User: The target is an SPW repeat protein from Planctomycetaceae, possibly one domain of it: MQGFVKFNKGVMSMPKPIKAWLFVLIFFNGFTPILFLHHTEAQATLAAIFGAALLMSFLTARFGFTRILGLGHILWIPLVGWLAMRLNQIPPDDSFGLWVRGVIVVNSLSLIMDIIDVIRYARGDHKELVPDL

The starting binder is a nanobody: QVQLVESGGGLAKPGGSLRLSCVATGTIDGYYIMGWYRQAPGKDRELVAEIKSLGDTKYADSVKGRFTISRDDAKNAVYLQMSDLKSEDTAVYYCNIRLYGYGFFHGDTASYWGQGTRVTVSS

The two are predicted to dock like this:
């Protein structure tokens, strides 16, 4: 629980553009899939964001609010791959099909940034992103 | 980009007072620490006082009880009230801001310095 609190304090200390991007991620992965709960794709997306929340809390508690949090969305790798493989069965002509494609795009962009953060962490950038959390 | 403009330096007698001002221009967003450093001739630059975006302050031991840092969020300004001045307080005083989470995709830290304002304390 202390990791969850520290993680959220760190997020709330970020500049507005970063917080806006995080809201976009939560919108596509947390709020929107509730509209599509009868679809397995939405269930998997919600499971992945819940897993990410747990992993972010653990990583923050164990390592601090650092670039290691790029590992927090590791479940999005199999999710995006699986959603991409299913696109032939999901036409883009309704809100569900558009949402699936939106998740693929948004989560892929996030994963690119996450990879950069992990590389920087591995190369020695272990400092907390915000002091005195 | 952030620019810092210091003012309020000058000549003071021992036991006197001065008030330094630092006004920041540009975009200030997220967590930050603003503060004052000083550099006497032949010495390294040292922290004098700092104030964090959430209000916490920190002072060098040599100035505790004599100097007070404060902040005006409406003007993006930080102030150093210097009282009971001593000759060892003679230095160039620099304003600094450290911005955290700067660098949109990578959460980088940025640091900006003012040009400095001279404080001389002599009889």
């Amino acid at each position: 629980m202390q990791g969850f609190v520290k993680f959220n304090k760190g997020v709330m200390s970020m500049p507005k553009p970063i917080k806006a991007w995080l809201f976009v991620l939560i919108f596509f992965n947390g709020f929107t899939p509730i509209l599509f709960l009868h679809h397995t794709e939405a269930q998997a997306t919600l499971a992945a964001i819940f897993g990410a929340a747990l992993l972010m809390s653990f990583l923050t508690a164990r390592f601090g609010f650092t670039r290691i949090l790029g590992l927090g969305h590791i479940l999005w790798i199999p999710l995006v791959g699986w959603l991409a493989m299913r696109l032939n069965q999901i036409p883009p002509d309704d809100s569900f099909g558009l949402w699936v494609r939106g998740v693929i795009v948004v989560n892929s962009l996030s994963l690119i940034m996450d990879i950069i953060d992990v590389i920087r962490y591995a190369r020695g950038d272990h400092k907390e992103l915000v002091p005195d959390l | 980009q952030v620019q810092l403009v210091e003012s309020g330096g000058g000549l003071a007698k021992p036991g006197g007072s001065l008030r330094l001002s630092c006004v920041a221009t540009g975009t200030i967003d997220g967590y930050y620490i603003m503060g004052w450093y000083r550099q006497a001739p032949g010495k390294d630059r040292e922290l004098v006082a700092e104030i964090k975006s959430l209000g916490d302050t920190k002072y060098a031991d040599s100035v505790k009880g004599r100097f007070t840092i404060s902040r005006d969020d409406a003007k993006n300004a930080v102030y150093l009230q210097m009282s009971d001045l001593k000759s060892e307080d003679t230095a160039v005083y620099y304003c600094n801001i450290r911005l955290y989470g700067y660098g949109f995709f990578h959460g980088d830290t940025a640091s900006y310095w003012g040009q400095g304002t001279r404080v001389t304390v002599s009889s």

Where do they meet?

Advisor: The site spans the target's Ser13 to Ile18, helix residues Arg67, Met113, Ile116 and Arg120, and a loop from Asp125 to Leu133. In the binder, Asp29 and Tyr31 of CDR1 lie against the first stretch, with Tyr31 also reaching the loop. Lys52 of CDR2 pairs with target Asp132, and Asp108 of CDR3 with both target arginines. Numbering is sequential along each chain, with no antibody scheme.

All structures and binding effects here are computed predictions, not laboratory measurements.

User: Does F104L+G107D weaken the interaction with the target?

Advisor: No, the predicted interaction tightens. In CDR3, Phe104 has no steady contact, whereas Leu104 nestles against target Met113 and Ile116 and makes a backbone hydrogen bond to Arg120. Asp107 only grazes that arginine, and Gly107's backbone bond to target Arg67 is gone. The pose shifts, costing binder Asp108 its salt bridges but bringing Tyr102 against target Ile18. Leucine may fit the hydrophobic patch better, though neither mutation is isolated. This candidate becomes the parent, the design that further mutations build on.

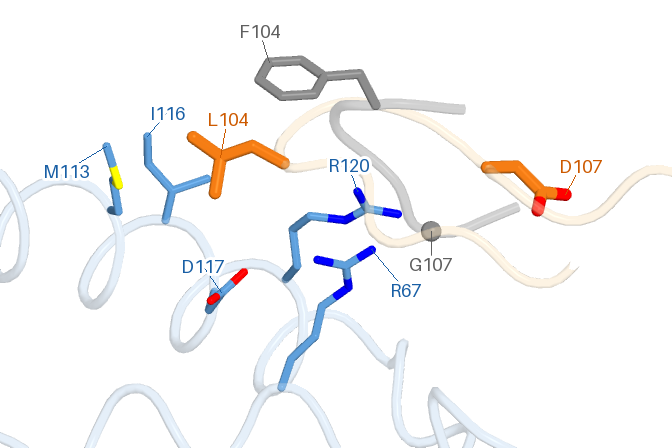
F104L+G107D near target Arg67, Met113, Ile116 and Arg120, with the old binder laid onto the new pose, old side chains gray, new ones orange and target residues blue. In every panel, a dashed line is a polar contact in that particular model; a bond that most other predictions lack is treated as absent in the text.

User: Rank Y102H+D107H against the parent: which binds more strongly?

Advisor: The parent, by a wide predicted margin. Its Tyr102 lies among target Met14, Ile18, Arg67 and Leu129 and hydrogen bonds to Asp117, while its Asp107 skims target Arg120. The candidate cannot be placed reliably. Histidine may be too small and polar to replace that tyrosine.

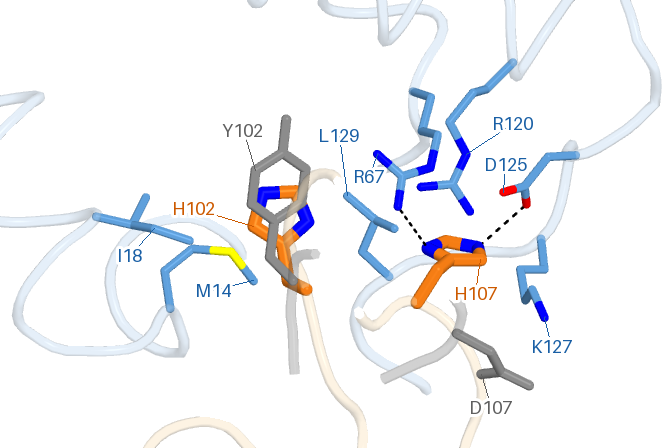
Y102H+D107H with target Met14, Ile18, Arg67, Arg120 and Leu129.

User: Does L54P+Y100R leave affinity intact?

Advisor: No, predicted affinity drops steeply. In the parent, Leu54 of CDR2 brushes target Ser13 and Leu133, and Tyr100 of CDR3 rests on target Pro131. No convincing complex emerges after the change. Proline could distort CDR2, and arginine puts a charge where an aromatic ring meets a nonpolar surface.

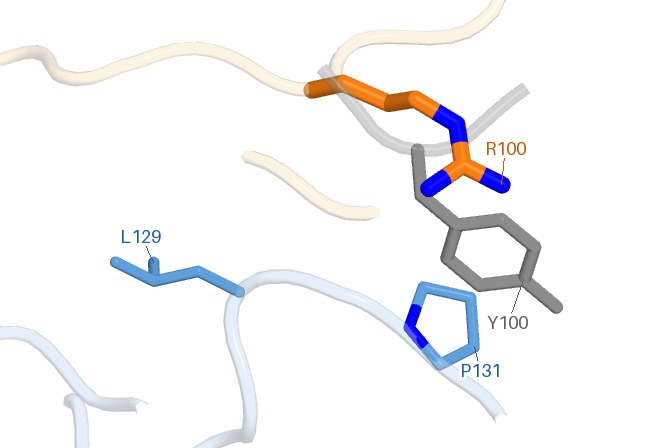
Y100R beside target Leu129 and Pro131.

User: True or false: D29Y+L104F would cost the binder some binding.

Advisor: True, a large loss is predicted, and the binding mode becomes uncertain. Binder Asp29 normally sits against target Pro15 and Lys16, hydrogen bonding to the lysine's backbone, which a long tyrosine may be unable to do. The reversion at 104 also removes the leucine from target Met113 and Ile116.

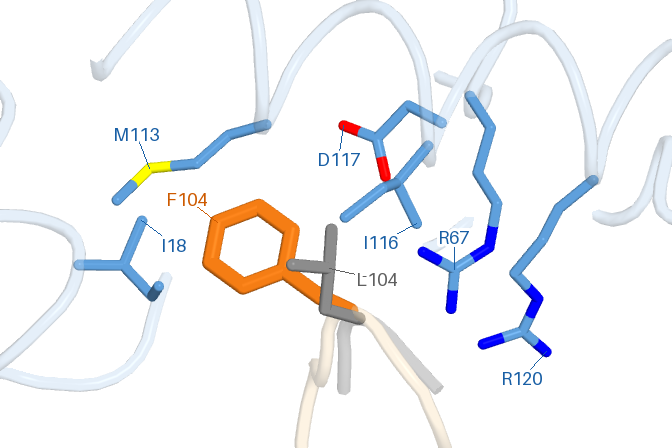
L104F among target Ile18, Met113, Ile116 and Arg120.

User: Rate Y31K+Y102R as positive, negative or null for affinity.

Advisor: Strongly negative, the prediction says. Binder Tyr31 links two target segments, bonding backbone to backbone with Ser13 and leaning on Val130 and Pro131. Binder Tyr102 likewise spans target Met14 and Leu129. The candidate has no dependable placement, perhaps because flexible, positive side chains replace broad rings poorly, especially near target Arg67.

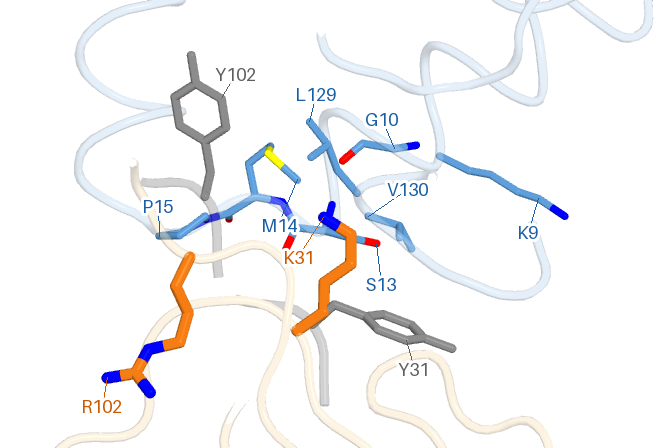
Y31K+Y102R laid onto the parent's pose, with target Ser13, Met14, Pro15, Leu129 and Val130.

User: Does Y100F+F105I weaken the interaction?

Advisor: No, the modelled interaction strengthens. Phe100 lacks the tyrosine's steady contact with target Pro131, and binder position 105 trades packing on target Ile116 for a backbone hydrogen bond to Arg120. Binder Tyr31 and Lys52 gain contact with target Asp132, although Tyr31 and Tyr102 give up some others. The benefit may come from this rearrangement and cannot be assigned to either mutation. Both carry forward in the new parent.

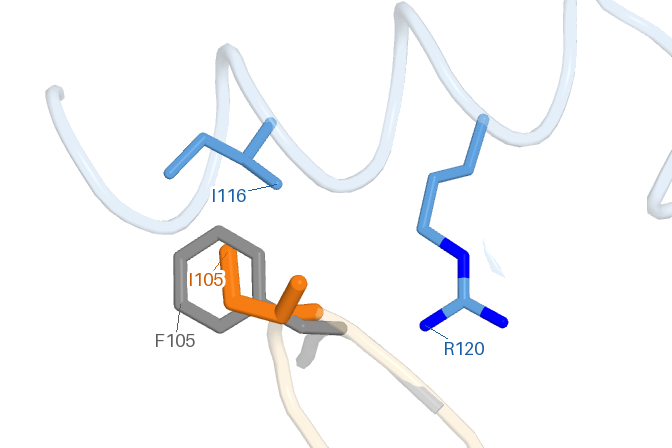
F105I next to target Ile116 and Arg120.

User: Which binds more strongly, L54F+D107Y or the parent?

Advisor: The parent is predicted to be far stronger. Its Leu54 now fits against target Val130, Asp132 and Leu133, and its Asp107 forms salt bridges with target Arg67, Arg120 and Lys127. The candidate finds no reliable docking. Tyrosine removes the charge facing that basic cluster, and phenylalanine may crowd the target's loop.

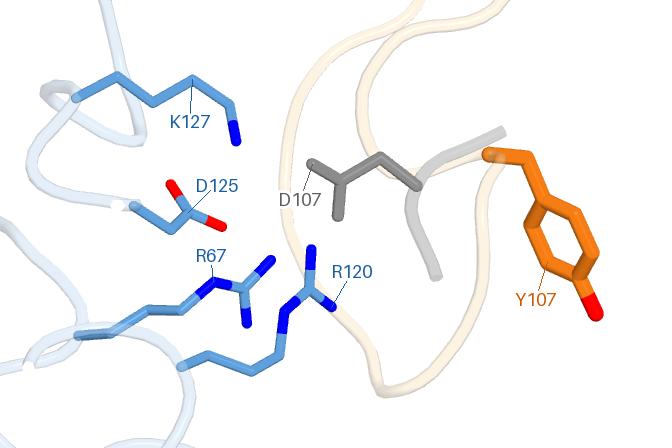
D107Y with target Arg67, Arg120, Asp125 and Lys127.

User: Is affinity intact after S53K+L104F?

Advisor: No, computed affinity falls sharply. Binder position 53 only grazes target Asp132, as serine or lysine. Phe104 keeps contact with target Met113 but loses Ile116 and the backbone bond to Arg120, while binder Leu54 leaves target Val130. A flat ring seems to suit the helix less than branched leucine does, though Lys53 may contribute.

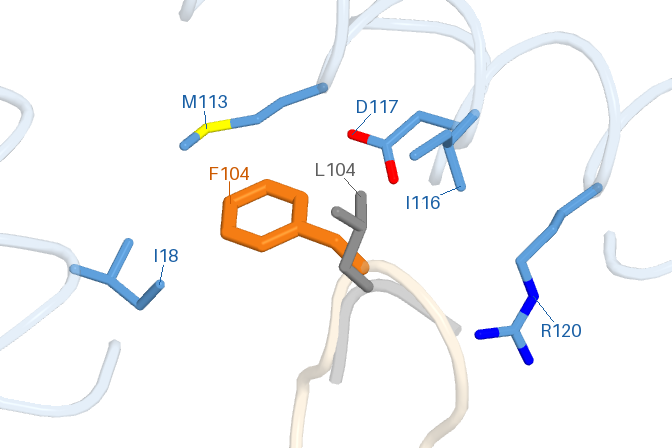
L104F with target Met113, Ile116, Asp117 and Arg120.

User: True or false: A110Y+S111D would cost some binding.

Advisor: False; it gains a great deal of predicted binding. Neither CDR3 position touches the target steadily, before or after, so direct contacts do not explain the result. Elsewhere, binder Phe100 settles on target Pro131, and binder Tyr102 gains target Met14 and Pro15 while leaving Lys127. An indirect effect on the shape of CDR3 is plausible. This candidate is now the parent.

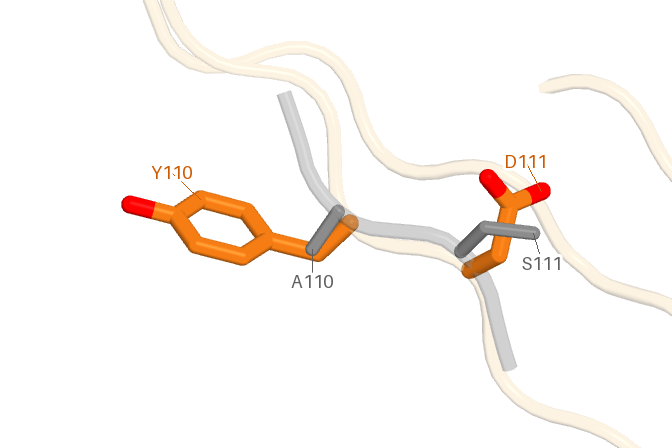
A110Y+S111D, with no target residue close enough to draw.

User: How does H106Y+D108E rate: positive, negative or null?

Advisor: Null, most likely, as predicted affinity is about the same. Either ring at binder position 106 just brushes target Arg120, and neither acid at 108 has a lasting partner. These conservative changes appear peripheral, and the parent stays.

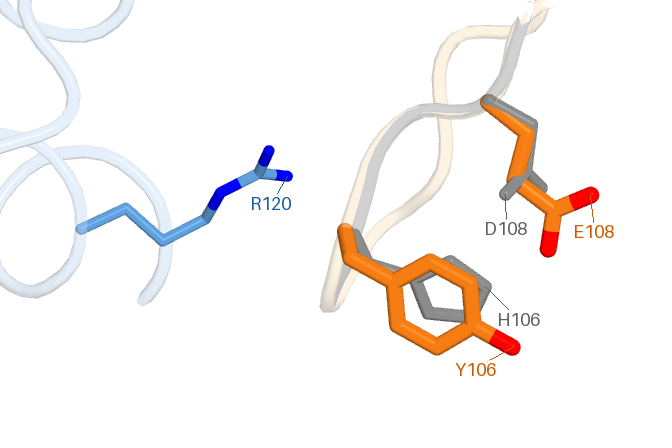
H106Y+D108E with target Arg120.

User: Does Y102F+D107G weaken the interaction?

Advisor: Yes, it greatly weakens the predicted interaction, leaving no trustworthy pose. The parent's Tyr102 contacts target Met14, Pro15, Ile18 and Leu129 and hydrogen bonds to the Leu129 backbone. Phenylalanine lacks the hydroxyl for that bond, and glycine cannot make Asp107's salt bridges. Either loss could be responsible.

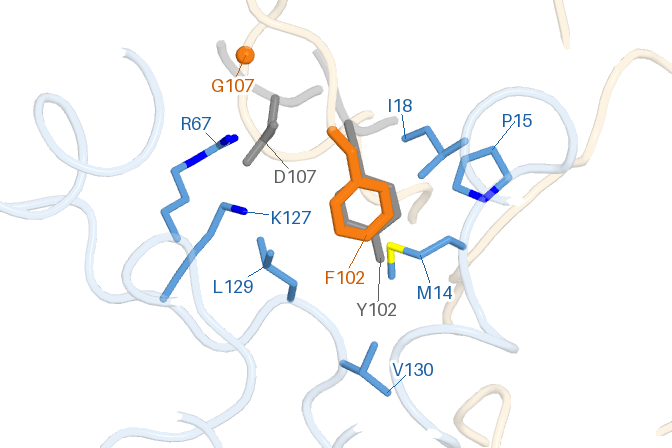
Y102F+D107G with target Met14, Pro15, Arg67, Lys127 and Leu129.

User: Rank G30N+L104P against the parent.

Advisor: The parent is expected to bind far more strongly. Its Gly30 in CDR1 lightly touches target Ser13 to Pro15, where a side chain may not fit. Proline at binder position 104 would constrain the backbone and probably reach less of target Met113 and Ile116. The candidate's placement is too uncertain to check either idea.

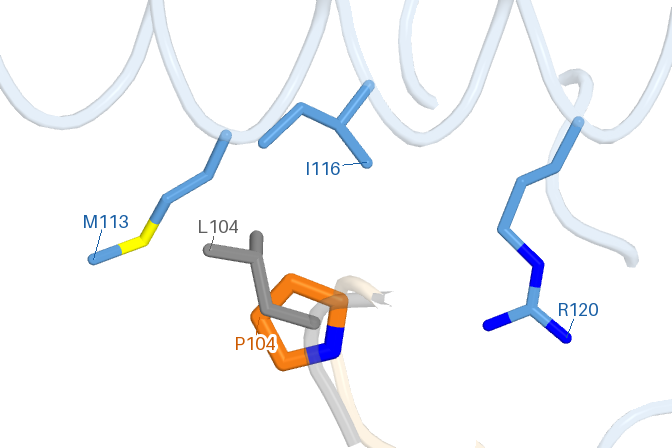
L104P beside target Met113, Ile116 and Arg120.

User: Does D29S+Y102D preserve affinity?

Advisor: No, modelled affinity drops heavily, and no clear binding mode remains. Serine may be too short to reproduce binder Asp29's bond to the target Lys16 backbone. Aspartate at binder position 102 would put a charge among target Met14, Pro15, Ile18 and Leu129, where shedding water is costly.

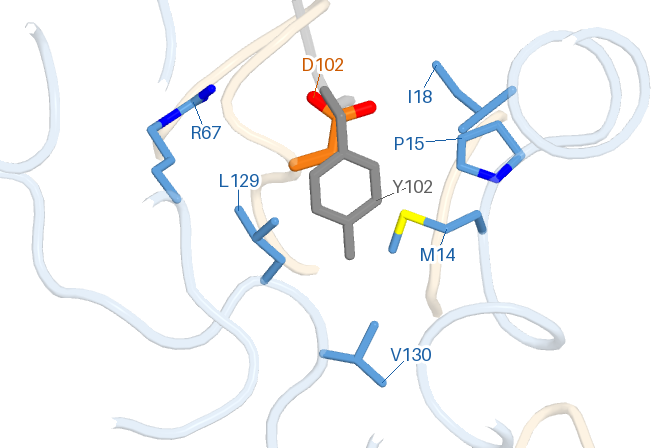
Y102D amid target Met14, Pro15, Ile18 and Leu129.

User: True or false: G30L+D107Q would cost some binding.

Advisor: True, much of the predicted binding is lost, along with any credible pose. Leucine adds bulk where binder Gly30 skirts target Ser13 to Pro15. Glutamine can hydrogen bond, but it lacks the charge that pairs Asp107 with target Arg67, Arg120 and Lys127.

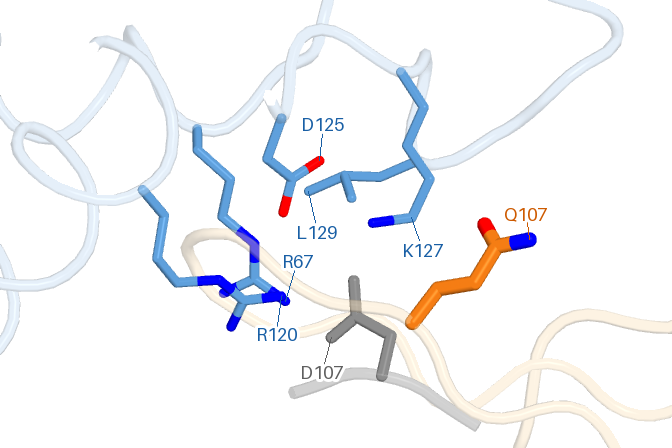
D107Q laid onto the parent's pose, with target Arg67, Arg120, Asp125 and Lys127.

User: Rate D29Y+I105Y for affinity.

Advisor: Very negative, by prediction. The parent's Ile105 now hardly meets target Arg120, whereas its Asp29 holds target Pro15 and Lys16. The candidate cannot be positioned with confidence, as with the earlier replacements of Asp29. That points toward the aspartate, though each case includes a second mutation.

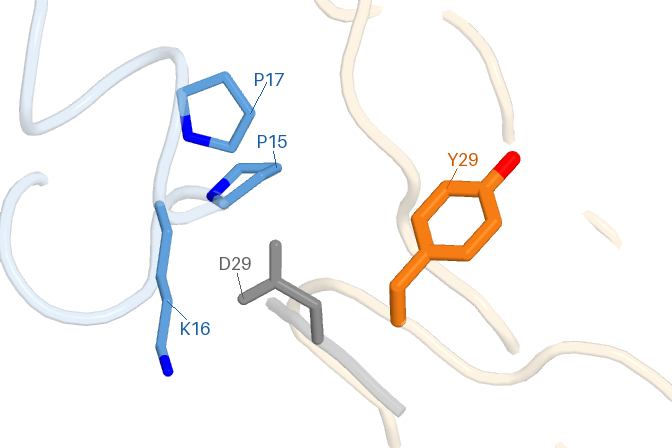
D29Y near target Pro15, Lys16 and Pro17.

User: Does Y102L+D107Q weaken the interaction?

Advisor: Yes, the computed interaction is much weaker, with no well-defined complex. Leucine is hydrophobic but offers neither the ring of binder Tyr102 nor its hydrogen bond to target Leu129. Glutamine again removes the charge facing the target's basic cluster, so the two effects cannot be separated.

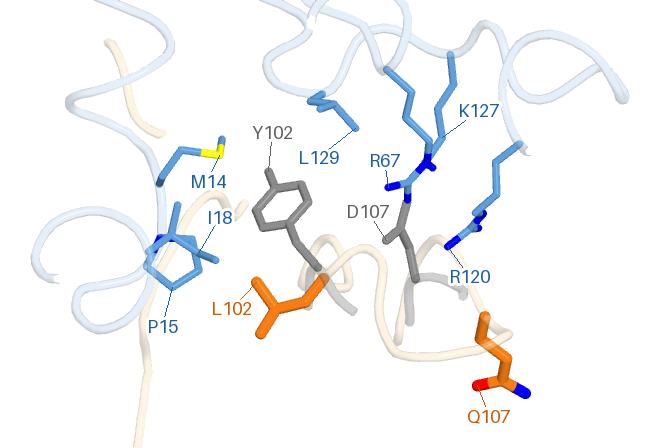
Y102L+D107Q with target Met14, Ile18, Arg67, Arg120, Lys127 and Leu129.

User: Rank S53T+L104K against the parent.

Advisor: The parent binds much more strongly in the prediction. Thr53, like serine, only skims target Asp132. Lys104 retains target Met113 and the backbone bond to Arg120, and adds a salt bridge to Asp117. However, it loses target Ile116 and brings positive charge near Arg67, while binder Asp107 stops packing against target Lys127. The new ion pair apparently does not repay these costs.

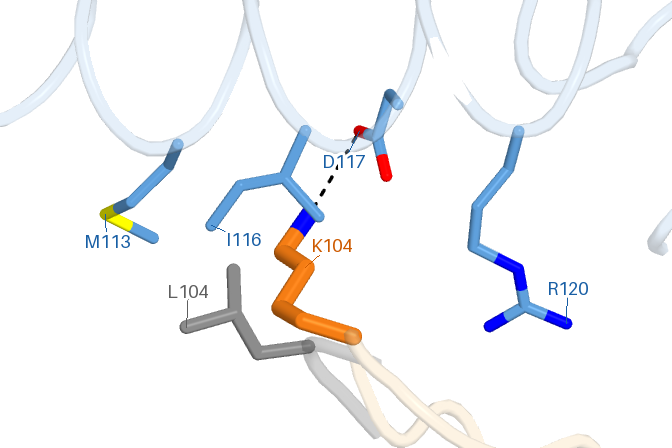
L104K with target Met113, Ile116, Asp117 and Arg120.

User: Which design is best overall?

Advisor: The one carrying Y100F+F104L+F105I+G107D+A110Y+S111D. It has a confidently modelled interface and is predicted to bind far better than the start.

Its sequence is: QVQLVESGGGLAKPGGSLRLSCVATGTIDGYYIMGWYRQAPGKDRELVAEIKSLGDTKYADSVKGRFTISRDDAKNAVYLQMSDLKSEDTAVYYCNIRLFGYGLIHDDTYDYWGQGTRVTVSS

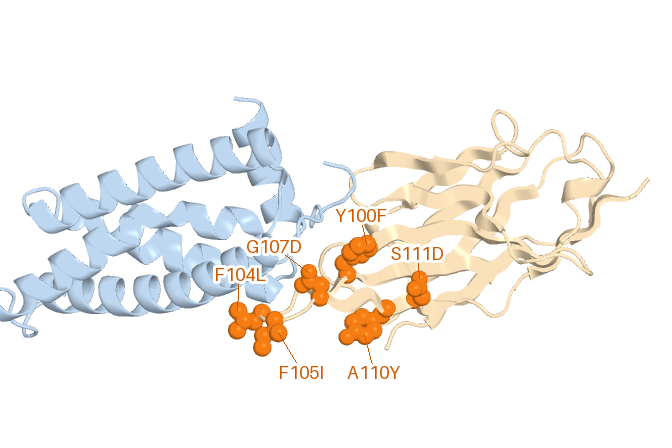
The whole final complex, with the target pale blue, the binder pale orange and side chains that differ from the start as orange spheres.

User: What does this target want from a binder?

Advisor: In CDR3, the predictions favor leucine at 104 against target Met113 and Ile116, and aspartate at 107 facing target Arg67, Arg120 and Lys127. They also favor tyrosine at 102, with a ring for the surface around target Met14 and a hydroxyl for the Leu129 backbone.

In the other loops, they favor a short hydrogen bond acceptor, Asp29, at the target Lys16 backbone, followed by a small Gly30. Aromatic Tyr31 and aliphatic Leu54 cover the target loop around Val130 and Asp132. The binder pairs Phe100 with Ile105 and Tyr110 with Asp111 also help, the latter apparently indirectly.

The predictions disfavor candidates that put a ring, proline or positive charge at binder position 104, remove the acid at 107, or replace Asp29, Gly30, Tyr31, Leu54 or Tyr102. Because the mutations all come in pairs, each single-position preference remains an inference.